# Reshaping an antibody against a Streptomyces carrier domain

The surface this antibody covers is a patch of helices and connecting loops, where exposed hydrophobic side chains lie among polar and charged ones. It belongs to a carrier domain-containing protein from Streptomyces.

Target sequence: MERSTASEPPTLDELREAVAGLLGTTPEDIPVDGNLLQLGVDSICVMRLVNGWRRAGLRVSSRELFAEPTLLAWHRHLDALGHDTSGEARR

Starting antibody Fv: VH: EVQLVESGGNLVQPGGSLRLSCEVSGFTVSSYEMSWVRQAPGQGLEWLSIIAVLGITKYAESVKDRFTISRPDSKNTLYLQMNSLRAEDTGTYFCARMIISLRNANEVWGQGTTVTVSS VL: DIQMTQSPSSLSASVGDRVTITCQASQDVIFLLNWYQQKPGKAPKLLIYGADILHTGVSSKFSGSGSGTHFTLTISSLQPEDIATYYCQQLFSYPWSFGGGTKVEIK

Predicted complex (target, then binder):
């Protein structure tokens, strides 16, 4: 089970699949270093992802996701938050 | 040089249809998110629709199910098909190319084409 | 839907004056707020995007500030070429609504 606890951040492949699902396309259409805003990710897509990750205990900032809108940058940000999680209640 | 030129605006009766064209030069239309914005005479700007690079479309509620944005790959042109036109659809219609930036915006605008819906 | 309220709806100022236009969002739009200038009979022109980023080629007399629900556009020294209507637009949530505009004139 690669996804085990509520605090476990998504893998890059899981991010790619989540974004593809929101856009109604396949993961192969989303390059990991591509500009997600150009591909169709908008604030509603971002907030849906953020809300899901916050429910899983990751303290995600939408501002940080908009700062670098690539899967690689999002993965780095989320991975860093997963290591910083101290067992606080989900938000 | 980047340019957008709208055309197809005309006088039409209520219930009629029009197709607006936005011919672009200096870039490939499918490489950018593109939008339509309108302005009624003497009024402010109203966002109508976008088409994203991957083909996802969104519409303002006032035009949903009546207007269709499209960009056939073979023509390097953005279209707005407008059906079931109403008097409140009267105005100047602008196409715009969205900026490639982390903070989105209508970066490059055409000069507009005028639609009049009148009996 | 997010309503954008601009104030004032119109203003008159003297050449050289500092002009401030405000835009209030009905919901938090973080920094996804743009400013446009539209001269009579012309297409809108992007001035500021992302609340405070000056678009390439736009005069540095224009500046934007704010976040959340309250935003301002400032013209540091009003000149005759700045006579126009100014619009804000949020791009946080569809529909990407514009404010009602602020018409700027010279006394």

Structures and binding effects here are computed predictions, not experimental measurements. Antibody residues are labelled VH or VL and numbered sequentially along each chain; residues without either label belong to the target. Each step mutates the working design, meaning the best one so far, and is compared with it.

## 1. VH I100->R, VL I30->S and VL L32->V

VH I100 in CDR-H3 rests against target Q38, while VL I30 and VL L32 in CDR-L1 both contact target F66. The predicted verdict on this variant is destabilizing for binding.

No reliable bound arrangement emerges. Smaller side chains may cover the F66 ring poorly, though the added arginine could also be responsible. The starting design stays.

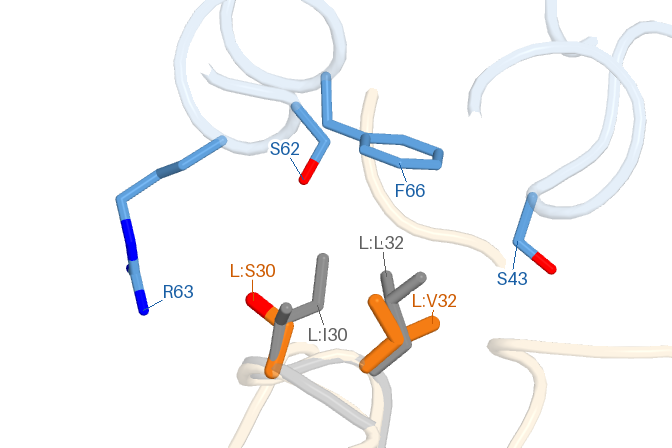
VL I30->S and VL L32->V are overlaid near target S43, R63 and F66, with old side chains gray, new ones orange and target residues blue. Here and below, any dashes link polar atoms that lie close in one sampled model; the discussion ignores those that don't recur across predictions.

## 2. VH I100->N and VL F92->M

VH I100 contacts target Q38. VL F92 in CDR-L3 lies against target S43 and M47, and its backbone hydrogen-bonds to S43. For binding to the target, the pair is predicted to be strongly beneficial, and it enters the working design.

VH N100 only grazes N35 and Q38, while VL M92 meets S43 and F66. VH E33 and VH M98 gain backbone hydrogen bonds to Q38. A polar neighbor may help Q38 settle, but neither mutation can be credited alone.

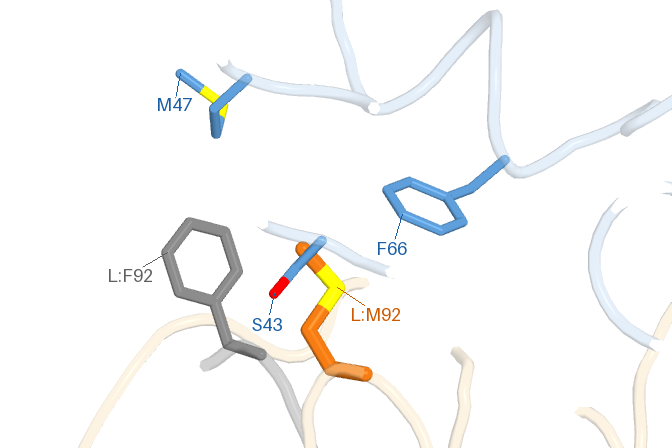
VL F92->M is shown with target S43, M47 and F66.

## 3. VL F31->P and VL L32->M

In CDR-L1, VL F31 covers target R63, F66 and A67, and VL L32 touches F66. As far as binding goes, the pair is predicted to be strongly detrimental and is dropped.

VL M32 reaches L37 as well as F66, but VL P31 hardly meets F66 and VL I30 loses it. The two newly gained bonds to Q38 disappear. Proline probably cannot replace the broad aromatic face and may distort the loop.

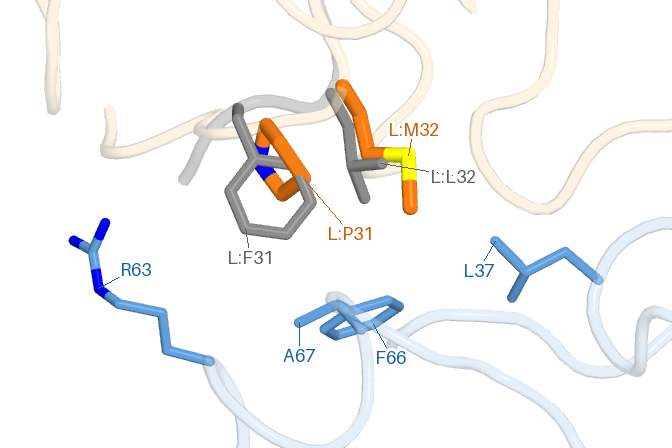
VL F31->P and VL L32->M appear with target L37, R63, F66 and A67.

## 4. VH S101->P and VL L32->Y

The backbone of VH S101 in CDR-H3 hydrogen-bonds to target N35, and VL L32 contacts target F66. This pair is worth a look because it greatly impairs predicted binding.

The variant cannot be placed with confidence and is discarded. Proline restricts the backbone and lacks an amide hydrogen, while tyrosine may crowd F66; either could matter.

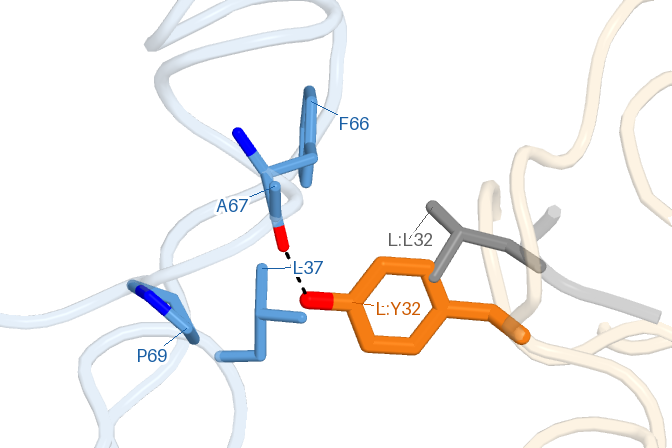
VL L32->Y is shown with target L37, F66, A67 and P69.

## 5. VH A52->V and VL S93->L

VH A52 in CDR-H2 skims target Q38, L39 and G40, and VL S93 in CDR-L3 skims target S43. The computed verdict is destabilizing for binding, so neither is kept.

VH V52 sits more closely against L39 and G40, while VL L93 only brushes S43 and I44. These contacts do not explain the decline.

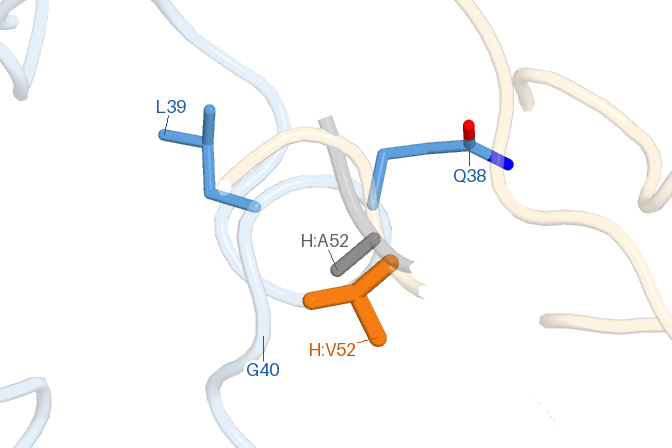
VH A52->V appears with target Q38, L39 and G40.

## 6. VH L102->F and VL Y94->A

VH L102 in CDR-H3 touches target P69, and VL Y94 in CDR-L3 leans on target D42. For modelled binding, the pair is beneficial and joins the working design.

VH F102 spreads across N35, E68, P69 and T70, and VH R103 gains contact with A67. VL A94 makes no lasting contact. The ring's wider reach may outweigh the lost tyrosine, or removing the tyrosine may itself help.

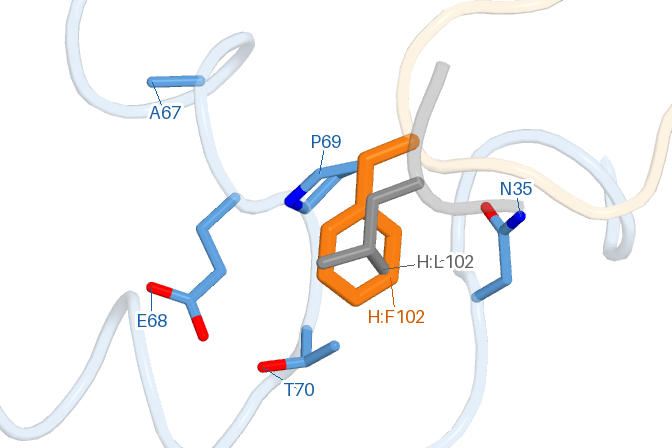
VH L102->F is shown with target N35, E68, P69 and T70.

## 7. VH L54->R and VL F31->E

VH L54 in CDR-H2 rests on target L39, while VL F31 covers target R63, F66 and A67. As far as predicted binding goes, the pair is highly detrimental and is rejected.

No dependable complex results. Glutamate might seem a partner for R63, but both mutations put charges against hydrophobic surface, where shedding water is probably costly.

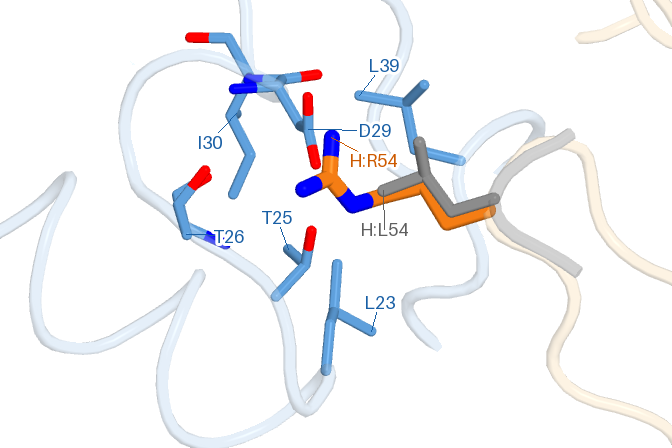
VH L54->R is overlaid near target L23, D29 and L39.

## 8. VH S31->I and VH S101->G

VH S31 in CDR-H1 grazes target Q38, and VH S101 bonds through its backbone to target N35. The pair merits attention because it impairs computed binding, leaving the working design unchanged.

VH I31 still only grazes Q38, and VH G101 keeps the backbone bond. However, VH N100 loses a hydrogen bond to N35 and its packing against Q38, and VH F102 leaves N35. Glycine may loosen the surrounding loop.

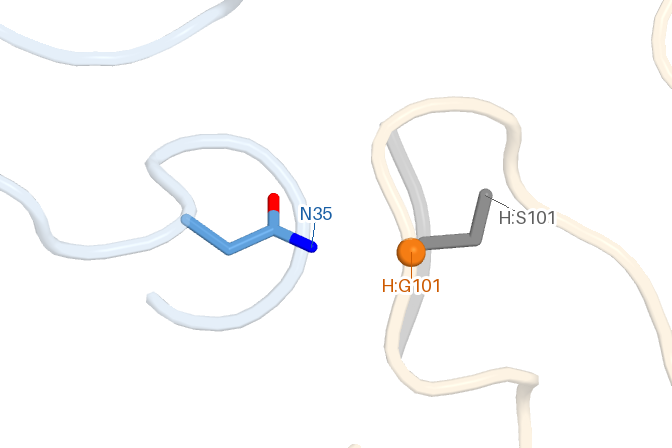
VH S101->G appears with target N35.

## 9. VH F102->Y and VH R103->N

VH F102 spans target N35, E68, P69 and T70. Its neighbor VH R103 touches target A67 and hydrogen-bonds to that residue's backbone. The predicted verdict is stabilizing for binding, and both mutations carry forward.

VH Y102 contacts A67, VH N103 just brushes F66, and VH S101 loses its bond to N35. Elsewhere, VH L54 gains a backbone hydrogen bond with L39, and target R63 trades a hydrogen bond from VL S67 for a salt bridge with VL D52. The benefit may come from the whole interface resettling.

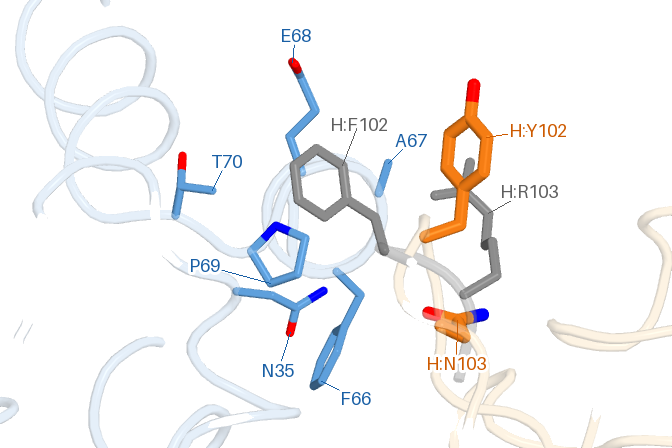
VH F102->Y and VH R103->N are shown with target N35, F66, A67 and P69.

## 10. VH L54->F and VH N103->Q

VH L54 holds target L39 through packing and a backbone hydrogen bond, while VH N103 scarcely reaches target F66. For binding, the pair is predicted to be strongly detrimental and is set aside.

VH F54 touches target P31 and L39 but loses the backbone bond. VH Q103 contacts L37 and hydrogen-bonds to S43. The larger side chains may win these contacts at the expense of overall fit.

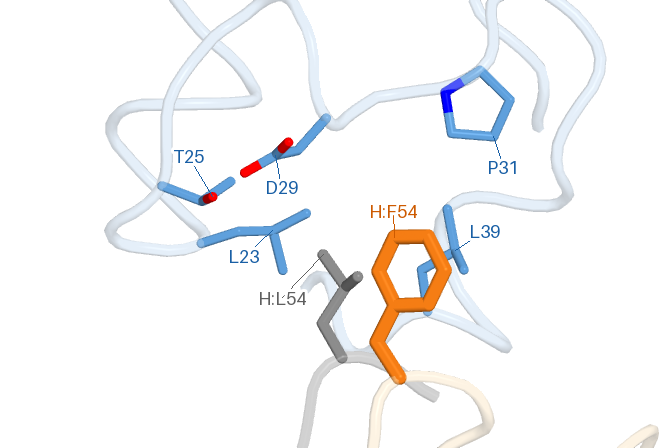
VH L54->F appears with target L23, P31 and L39.

## 11. VH N100->E and VH N104->F

Both CDR-H3 asparagines lightly touch target Q38. As far as binding goes, replacing them this way is predicted to be severely detrimental, so both stay.

The variant's placement is uncertain. A partly buried charge or a bulky ring may be hard to accommodate beside Q38.

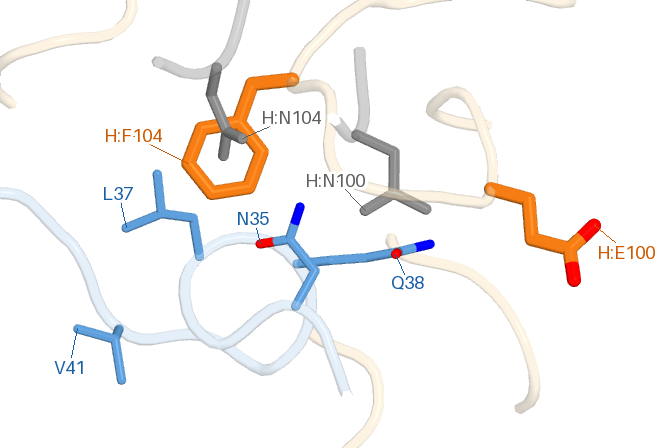
VH N100->E and VH N104->F are shown with target N35, L37, Q38 and V41.

## 12. VH A52->I and VH L54->W

VH A52 skims target Q38, L39 and G40, while VH L54 packs and hydrogen-bonds with L39. The pair is instructive because it sharply impairs modelled binding, and it is not retained.

No trustworthy bound structure emerges. Together with steps 5 and 10, this suggests that CDR-H2 has little room for added bulk.

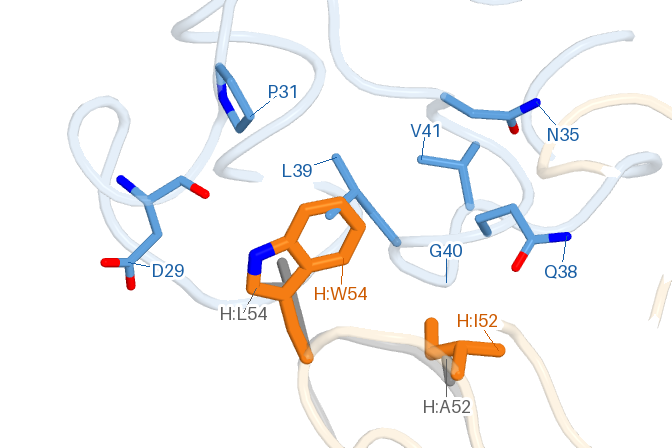
VH A52->I and VH L54->W are overlaid near target Q38, L39 and G40.

## 13. VH Y32->N, VH Y102->L and VH N103->G

VH Y32 in CDR-H1 grazes target Q38, VH Y102 rests on target A67, and VH N103 brushes target F66. The computed verdict is stabilizing for binding, and all three enter the working design.

VH L102 fits against R63, F66 and A67 and forms a backbone hydrogen bond with F66. VH N32 and VH G103 make only faint contact. VH S31 gains a bond to Q38 as VH E33 loses one, and VL L91 loses its bond to S43. Leucine touched P69 before step 6, so its new seat probably reflects its changed surroundings, perhaps the adjacent glycine.

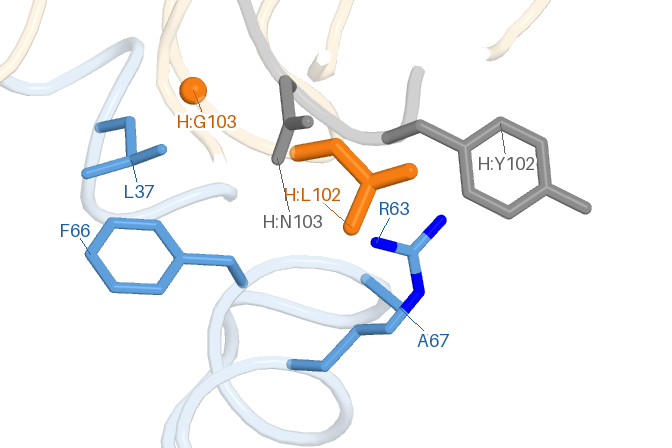
VH Y102->L and VH N103->G are overlaid near target L37, R63, F66 and A67.

## 14. VH S31->G and VH L54->V

VH S31 bonds through its backbone to target Q38, and VH L54 still holds target L39. For predicted binding, the pair is strongly detrimental and is dropped.

VH G31 keeps its bond, whereas VH V54 touches L39 without the backbone bond. Shorter, beta-branched valine may seat the loop poorly, though glycine's flexibility could contribute.

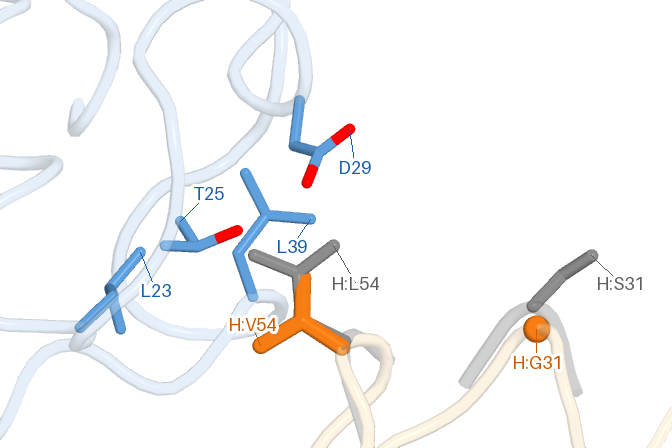
VH S31->G and VH L54->V appear with target L23, T25, D29 and L39.

## 15. VH S31->T and VH N100->Q

VH S31 bonds to target Q38. VH N100 now lies against target L37 and Q38, with a backbone hydrogen bond to N35. As far as binding goes, the pair is predicted to be roughly neutral, and the working design stands.

VH T31 only grazes Q38 and VH Q100 retains just L37, but VH E33 regains its packing and bond with Q38. The gains and losses plausibly cancel.

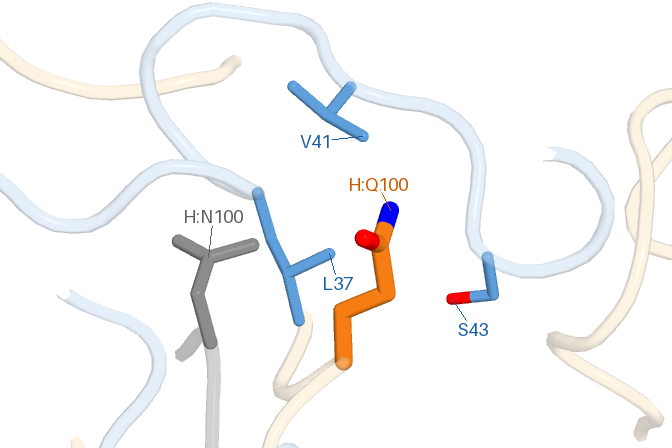
VH N100->Q is overlaid near target L37, V41 and S43.

## What this target wants from a binder

The best design comes from step 13 and is predicted to bind far better than the start, with a confidently modelled interface. It carries VH Y32->N, VH I100->N, VH R103->G, VL F92->M and VL Y94->A, with VH position 102 back at leucine.

Final sequence: VH: EVQLVESGGNLVQPGGSLRLSCEVSGFTVSSNEMSWVRQAPGQGLEWLSIIAVLGITKYAESVKDRFTISRPDSKNTLYLQMNSLRAEDTGTYFCARMINSLGNANEVWGQGTTVTVSS VL: DIQMTQSPSSLSASVGDRVTITCQASQDVIFLLNWYQQKPGKAPKLLIYGADILHTGVSSKFSGSGSGTHFTLTISSLQPEDIATYYCQQLMSAPWSFGGGTKVEIK

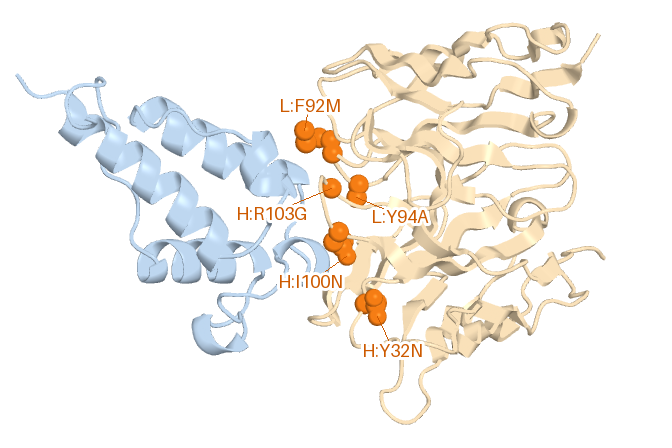
The final complex shows the target in pale blue and the antibody in pale orange, with side chains that differ from the start as orange spheres.

The predictions favor hydrophobic cover around target F66, supplied by aromatic VL F31 and aliphatic VL I30, VL L32 and VH L102. Flexible VL M92 extends that cover over S43, I44 and M47. Salt bridges flank it, from VL D52 to R63 and from VH K58 to D42.

Around target N35, Q38 and L39, they favor backbone hydrogen bonds and modest side chains: a neutral amide at VH 100, alanine at VH 52, valine at VH 53 and leucine at VH 54.

They disfavor variants with charge at VH 54, VH 100 or VL 31, proline at VH 101 or VL 31, extra bulk in CDR-H2, or smaller side chains at VH 54 and in CDR-L1. Because every step combines mutations, these preferences for individual positions remain inferences.